The target is a DUF1330 domain-containing protein from Pseudomonadota, possibly a single domain of it. Its binding site spans helices and strands, with nonpolar patches bordered by charged side chains.

Target sequence: MWIRSAFWTGNIKAGQEAAFRQGIDIEMIPGLQRLAGVRGAKALWPHRYEDKAPEHACIVLVEFDSVEAIEHMLASPERAALRKQALRLIEMFDGALTHIDCEVG

Starting minibinder, 74 residues: SSELTQEEQEERLFLRLRERLGAPPEELPALRVYVKTAFLTGLASFVIPPGEPPTDEAVRVLAESGKRWLDNLF

Predicted starting complex, target first:
């Protein structure tokens, strides 16, 4: 099993916290779950940071059977259709967005 | 002091990339996220010395990476 993780590192803009969370939980996660090859998707909402951990506003985990399934999803027209939702989320956000693709040990 | 803060470097890089890539208005917030991402990962710091504005070469290198980042977005 493989997990593609998205790290939203920074802050949601003041007054937009609920809209950002709704955009992730109600629109983006279900959209990701419908993509071909996706075995699951979930959002993690950090509660506590220890040892000066980077302050992520949100972490999104997407599960796949293989790295090839990740590449297929990234190239799909269905994934491209989520771009508009992603752009709206980005407008509410002040920070960096990084991805790490990991094999589950 | 004449040395730029990282925030000032980010703003100058953003303006240079906006011009070079011709990003439409709806993608400008994404370009700002790319700039912060490039500094977070060390990519921008590798080609832009601390305190200095981005050079033409740094802008060229970061625009190539930024175009791919914007096309993929996630």
């Amino acid at each position: 099993m493989w997990i593609r993780s998205a790290f939203w590192t920074g802050n949601i803009k003041a007054g937009q916290e609920a809209a950002f969370r709704q955009g992730i939980d109600i629109e983006m996660i279900p959209g990701l779950q419908r993509l071909a090859g996706v075995r699951g998707a979930k959002a993690l909402w950090p509660h506590r940071y220890e040892d000066k951990a980077p302050e992520h506003a949100c972490i999104v985990l997407v599960e796949f059977d293989s790295v090839e399934a990740i590449e297929h999803m990234l190239a799909s027209p269905e994934r491209a259709a989520l771009r508009k939702q992603a752009l709206r989320l980005i407008e509410m956000f002040d920070g960096a967005l990084t991805h790490i693709d990991c094999e589950v040990g | 002091s004449s040395e730029l803060t990282q925030e000032e470097q980010e703003e100058r890089l953003f303006l240079r990339l906006r011009e070079r890539l011709g990003a439409p208005p709806e993608e400008l917030p994404a370009l700002r996220v790319y700039v912060k991402t490039a500094f977070l990962t060390g990519l921008a710091s590798f080609v832009i010395p601390p305190g200095e504005p981005p050079t033409d070469e740094a802008v060229r290198v970061l625009a190539e990476s930024g175009k791919r980042w914007l096309d993929n977005l996630f």

The binder meets this site with helix 2, helix 4 and its tail. All structures and binding effects here are computed, not measured, and may be mistaken. Replacements are always in the binder, and target residues are marked as such.

## Trial 1: positions 40 and 50

Leu40 in helix 2 rests on target Thr9 and Ala96, while loop residue Pro50 has no steady partner. With valine in place of Leu40 and glutamate in place of Pro50, is binding tighter, looser or the same?

Prediction: About the same, so the start remains the working design. Val40 reaches only target Ala96, suggesting that leucine's extra reach adds little.

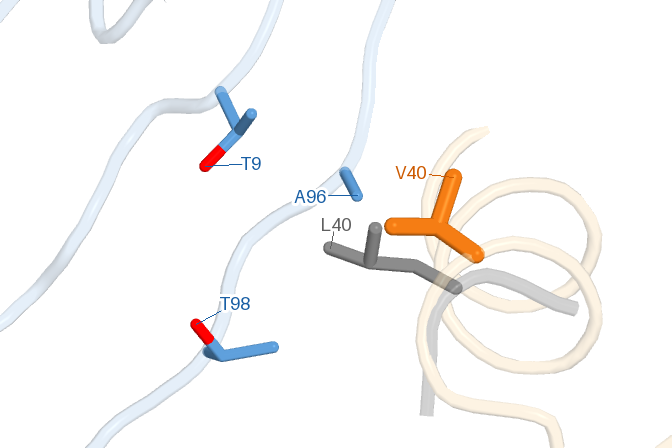
Valine (orange) in place of Leu40 (gray), with target Thr9, Ala96 and Thr98 in blue. Only one of the repeated predictions is pictured each time, with dashes for its possible hydrogen bonds; some don't hold up in repeat predictions, and the text doesn't count them.

## Trial 2: positions 29 and 30

In helix 2, Pro29 touches target Glu91 and Ala30 touches target Ile90. What does isoleucine in place of both do to affinity?

Prediction: Lowers it sharply. Ile29 adds target Ile90 and Ile30 adds target Leu87, but binder Leu73 loses both. The added bulk may crowd the tail away.

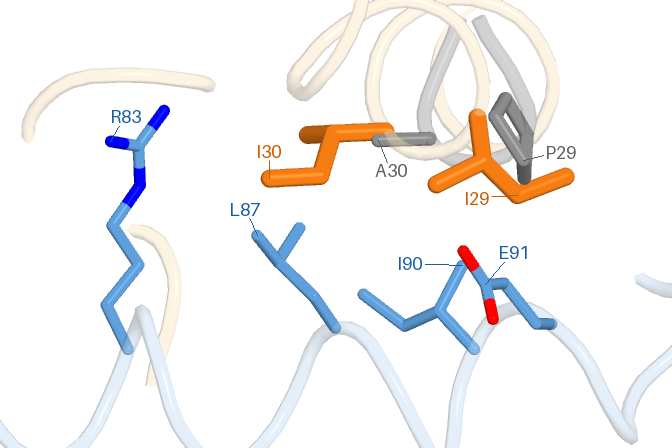
Isoleucines in place of Pro29 and Ala30, with target Leu87, Ile90 and Glu91.

## Trial 3: positions 40 and 69

Leu40 lies against target Thr9 and Ala96, and Trp69 of helix 4 against target Leu97. If the binder carries proline in place of Leu40 and phenylalanine in place of Trp69, does binding get stronger?

Prediction: No, it weakens greatly, and no reliable bound arrangement emerges. Proline lacks a backbone hydrogen-bond donor and may disrupt helix 2, though either replacement could contribute.

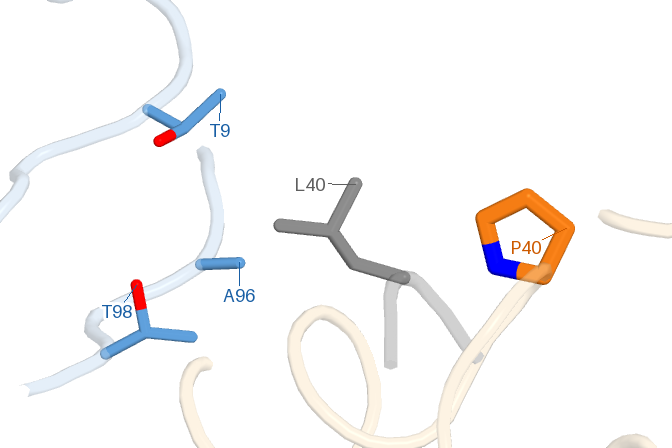
Proline in place of Leu40, overlaid on the earlier pose, with target Thr9, Ala96 and Thr98.

## Trial 4: positions 40 and 45

Leu40 meets target Thr9 and Ala96, while Ser45 in helix 3 has no lasting contact. Is binding tighter, looser or the same with tyrosine in place of Leu40 and aspartate in place of Ser45?

Prediction: Tighter, and both replacements enter the working design. Tyr40 keeps leucine's partners and adds target Thr98. Its broad ring probably covers the strands better, although Asp45 could help without touching them.

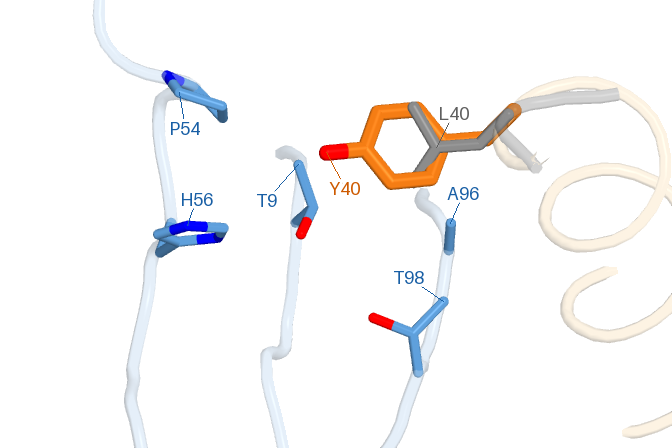
Tyrosine in place of Leu40, with target Thr9, Ala96 and Thr98.

## Trial 5: positions 72 and 73

Asn72 in helix 4 has a backbone hydrogen bond to target Arg79. Tail residue Leu73 nestles among target Arg83, Ala86, Leu87 and Ile90. How does affinity respond to tyrosine in place of Asn72 and glutamine in place of Leu73?

Prediction: It falls steeply. Tyr72 keeps the backbone bond, but Gln73 trades leucine's packing for a hydrogen bond to target Arg4. A polar amide likely suits the nonpolar patch poorly.

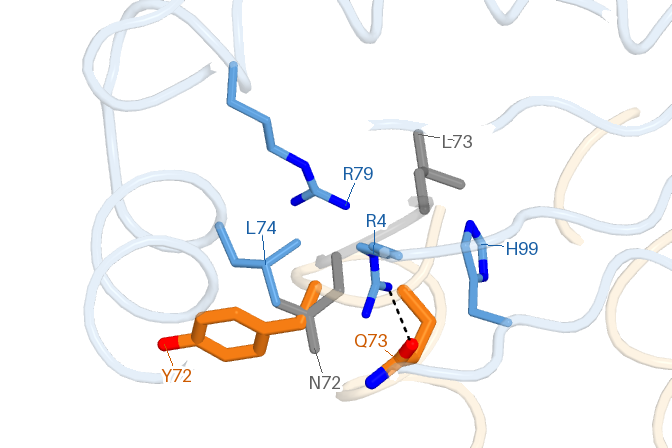
Tyrosine and glutamine in place of Asn72 and Leu73, the old binder overlaid on the new pose, with target Arg4 and Arg79.

## Trial 6: position 40

Tyr40 covers target Thr9, Ala96 and Thr98. Does valine in place of Tyr40 strengthen binding?

Prediction: No, it weakens instead. Val40 touches only target Ala96, and binder Lys36 loses its salt bridge to target Asp94. This lone replacement supports the value of the larger ring.

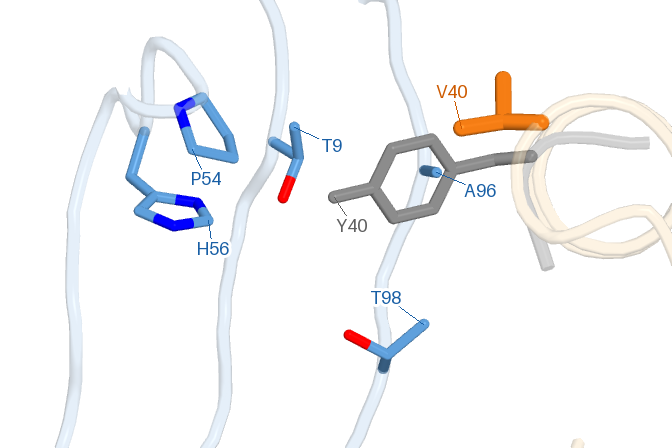
Valine in place of Tyr40, with target Thr9, Ala96 and Thr98.

## Trial 7: positions 33 and 70

Val33 in helix 2 sits against target Ile90 and Ala96, and Leu70 in helix 4 has a backbone bond to target Arg83. What is the verdict on threonine in place of Val33 and aspartate in place of Leu70?

Prediction: Far looser, and the binder cannot be placed with confidence. Both replacements make nonpolar positions polar, which may harm the interface or the binder's own fold.

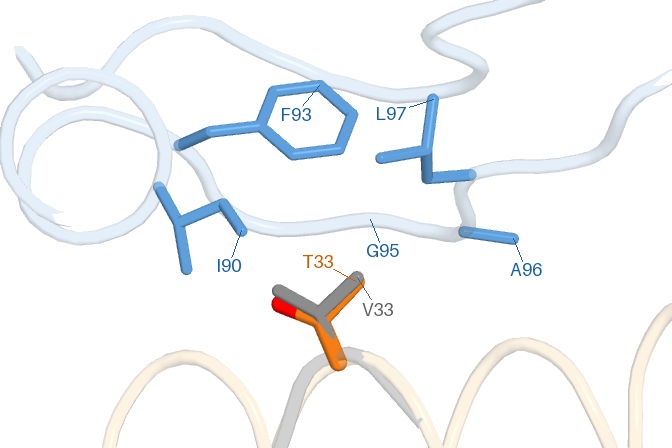
Threonine in place of Val33, overlaid on the earlier pose, with target Ile90, Phe93 and Ala96.

## Trial 8: positions 26 and 40

Glu26 in helix 2 grazes target Leu87, and Tyr40 spans target Thr9, Ala96 and Thr98. What do phenylalanine in place of Glu26 and asparagine in place of Tyr40 do to affinity?

Prediction: Lower it greatly. Phe26 settles on target Leu87, but Asn40 scarcely reaches target Ala96, and Lys36 loses its salt bridge. The lost strand coverage probably outweighs the new contact.

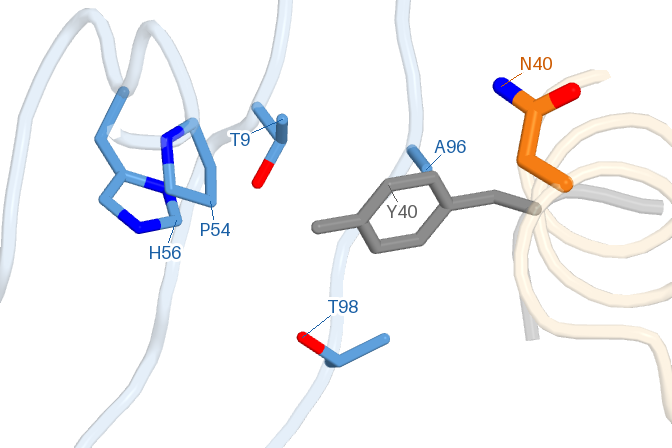
Asparagine in place of Tyr40, with target Thr9, Ala96 and Thr98.

## Trial 9: positions 73 and 74

Leu73 contacts target Arg83, Ala86, Leu87 and Ile90. The terminal Phe74 lies among target Met28, Leu32, Arg79, Leu82 and Ala86. With methionine in place of Leu73 and serine in place of Phe74, does binding get stronger?

Prediction: No, it becomes much weaker. Met73 retains most of leucine's partners, while Ser74 only brushes target Arg79, Ala86 and His99. Small, polar serine likely leaves a nonpolar pocket unfilled.

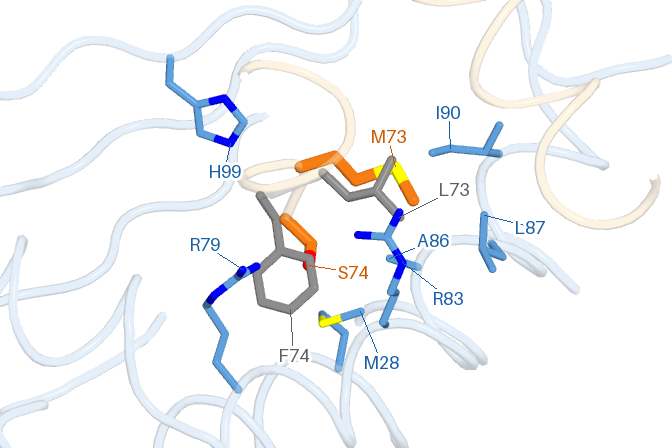
Methionine and serine in place of Leu73 and Phe74, with target Met28, Arg83, Ala86 and Ile90.

## Trial 10: positions 70 and 73

Leu70 has its backbone bond to target Arg83, and Leu73 leans on the target helix from Arg83 to Ile90. Is binding tighter, looser or the same with phenylalanine in place of Leu70 and glutamine in place of Leu73?

Prediction: Much looser. Phe70 keeps the bond, while Gln73 loses the packing and makes a backbone bond to target Arg79. Glutamine is again the likely cause, though it is not tested alone.

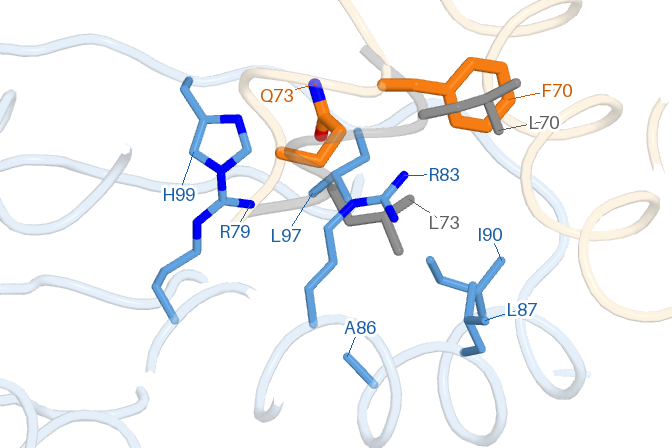
Phenylalanine and glutamine in place of Leu70 and Leu73, with target Arg79, Arg83 and Leu87.

## Trial 11: position 72

Asn72 makes a backbone hydrogen bond to target Arg79. What does arginine in place of Asn72 do to affinity?

Prediction: Raises it, and Arg72 joins the working design. It forms a salt bridge with target Glu71, rests on target Leu74 and makes a backbone bond to target Arg4. Binder Phe74 gains backbone bonds to target Arg4 and His99. These gains apparently outweigh repulsion between the neighbouring arginines.

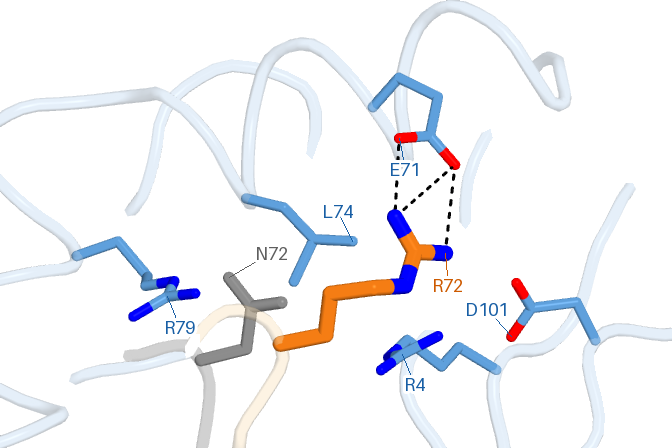
Arginine in place of Asn72, with target Arg4, Glu71 and Leu74.

## Trial 12: positions 69 and 71

In helix 4, Trp69 touches target Leu97 and hydrogen-bonds to its backbone, while Asp71 has a backbone bond to target Arg79. Is binding stronger with tyrosine in place of Trp69 and alanine in place of Asp71?

Prediction: No, it is weaker. Both bonds survive, but Tyr69 loses the packing against target Leu97. Removing aspartate from beside the target's arginines may also matter, and the contacts do not settle the cause.

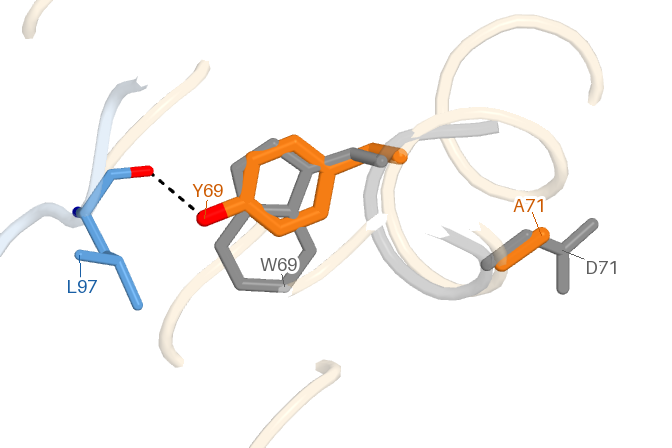
Tyrosine and alanine in place of Trp69 and Asp71, with target Leu97.

## Trial 13: position 18

Arg18 in helix 1 has no steady target partner. Does lysine in place of Arg18 leave binding tighter, looser or the same?

Prediction: About the same, and Arg18 stays. Lys18 also makes no steady contact, and keeping the charge probably makes the change mild, although Phe74 loses some contacts.

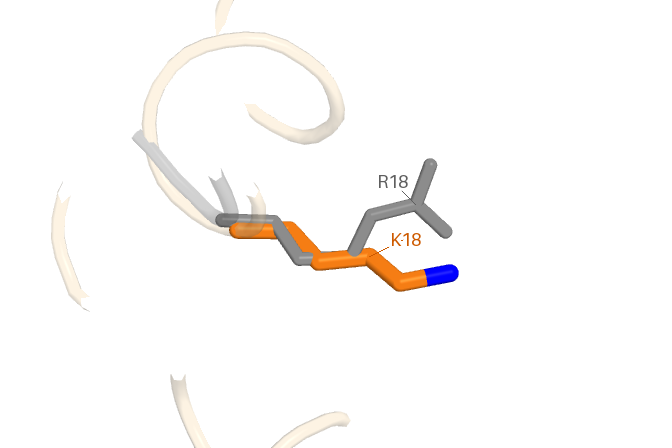
Lysine in place of Arg18, with no target residue near enough to draw.

## Trial 14: positions 71 and 72

Binder Asp71 has a backbone bond to target Arg79, and Arg72 engages target Arg4, Glu71 and Leu74. What happens to affinity with glutamate in place of Asp71 and aspartate in place of Arg72?

Prediction: It drops. The new residues make backbone bonds to target Arg83 and Arg79, respectively, and the salt bridge disappears. A short acid at 72 cannot pair with target Glu71, which plausibly explains the drop.

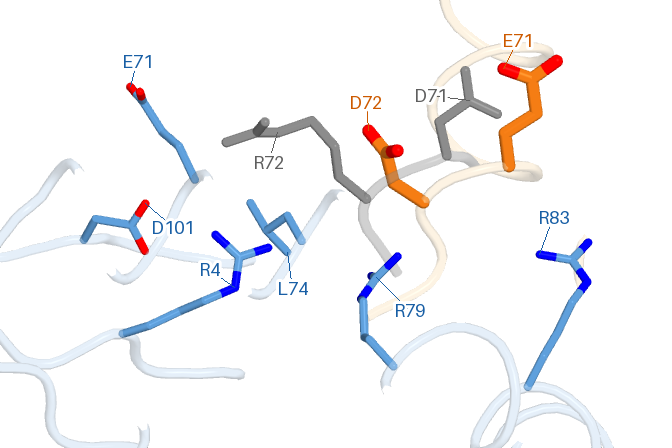
Glutamate and aspartate in place of Asp71 and Arg72, with target Glu71, Arg79 and Arg83.

## Trial 15: positions 39 and 72

Phe39 in helix 2 has no lasting contact, whereas Arg72 pairs with target Glu71. If the binder carries tryptophan in place of Phe39 and tyrosine in place of Arg72, does binding strengthen?

Prediction: No, it weakens. Trp39 finds no partner, and Tyr72 lies against target Leu74 and Arg79. Aromatic packing seems not to make up for the lost charge pair.

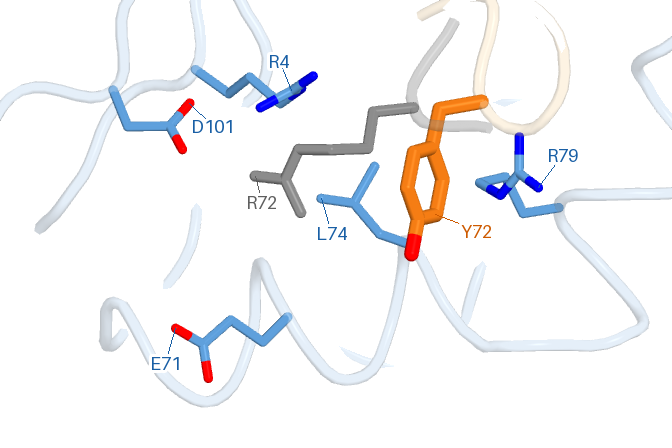
Tyrosine in place of Arg72, with target Glu71, Leu74 and Arg79.

## Trial 16: positions 3 and 72

Loop residue Glu3 has no steady contact, and Arg72 bridges to target Glu71. What is the verdict on phenylalanine in place of Glu3 and asparagine in place of Arg72?

Prediction: Looser. Phe3 gains no partner, while Asn72 touches target Leu74 and hydrogen-bonds to target Arg79. The missing positive charge is again the likely reason.

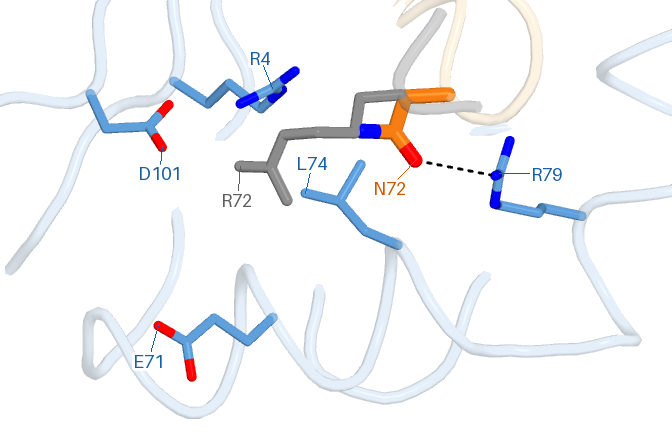
Asparagine in place of Arg72, with target Glu71, Leu74 and Arg79.

## Trial 17: positions 69 and 74

Trp69 touches and hydrogen-bonds to target Leu97, and Phe74 sits among target Met28, Arg79, Leu82, Arg83 and Ala86. What do tyrosine in place of Trp69 and methionine in place of Phe74 do to affinity?

Prediction: Leave it about unchanged, and neither is kept. Tyr69 preserves the hydrogen bond, and Met74 still reaches target Met28, Leu82 and Arg83. A flexible nonpolar chain seems able to stand in for the phenyl ring.

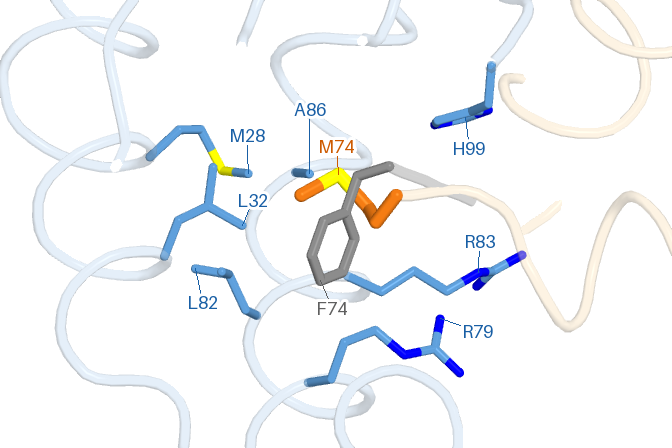
Methionine in place of Phe74, with target Met28, Leu82 and Arg83.

## Trial 18: position 37

Thr37 in helix 2 touches target Ala96 and hydrogen-bonds to the backbone of target Leu97. Does tryptophan in place of Thr37 make binding stronger?

Prediction: No, it makes it far weaker, with no dependable placement of the binder. The large ring probably cannot fit where threonine's small hydroxyl meets the strand.

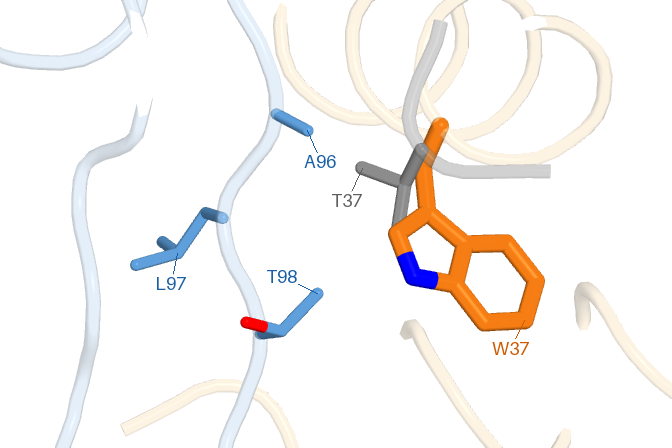
Tryptophan in place of Thr37, overlaid on the earlier pose, with target Ala96, Leu97 and Thr98.

## Trial 19: positions 46 and 70

Phe46 in helix 3 lacks a steady partner, and Leu70 offers only a backbone bond to target Arg83. Is binding tighter, looser or the same with glutamate in place of Phe46 and tryptophan in place of Leu70?

Prediction: Tighter, and both enter the working design. Trp70 keeps the bond and lies against target Arg83 and Leu87, although binder Glu27 loses its salt bridge to that arginine. The wider ring likely helps, but Glu46, still without a partner, may contribute indirectly.

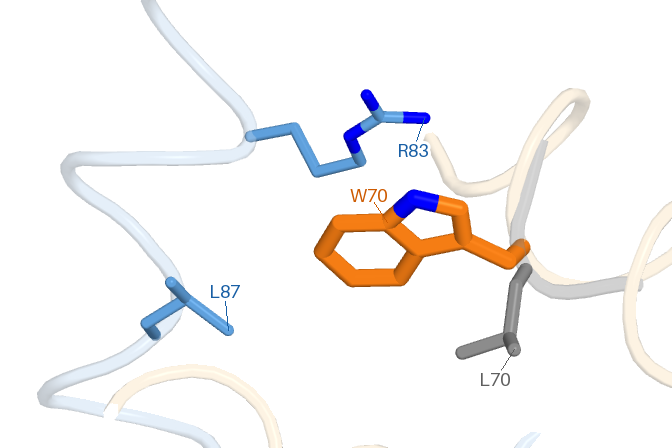
Tryptophan in place of Leu70, with target Arg83 and Leu87.

## Which design comes out best?

The design from trial 19 is predicted to bind far better than the start. It carries the replacements Tyr40, Asp45, Glu46, Trp70 and Arg72.

Final sequence: SSELTQEEQEERLFLRLRERLGAPPEELPALRVYVKTAFYTGLADEVIPPGEPPTDEAVRVLAESGKRWWDRLF

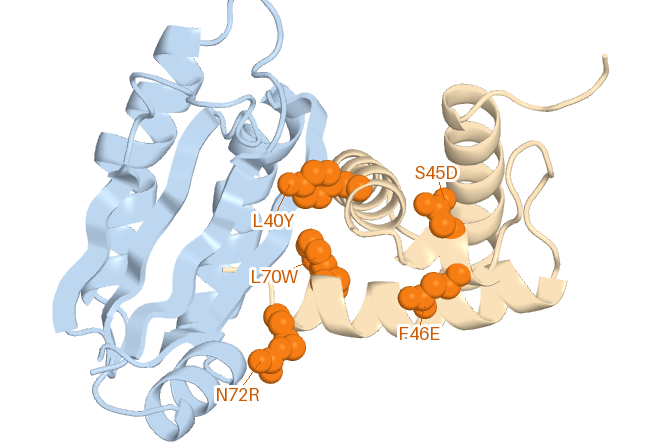
The final complex, with the target pale blue, the binder pale orange and side chains that differ from the start as orange spheres.

## What does this target want from a binder?

Along helix 2, the predictions favor a small hydrogen-bonding threonine at 37 and a broad tyrosine at 40 against the target's strands. The best design also keeps compact residues at 29 and 30, nonpolar Val33, and Lys36 paired with target Asp94.

In helix 4 and the tail, they favor a hydrogen-bonding aromatic at 69, tryptophan at 70, arginine at 72 to reach target Glu71, leucine at 73, and a sizeable nonpolar residue such as phenylalanine or methionine at 74.

They disfavor bulk at 37, small side chains at 40 and loss of the positive charge at 72, each supported by a lone replacement. Paired replacements argue, less certainly, against bulk at 29 and 30, proline at 40, and polar side chains at 33, 70, 73 and 74.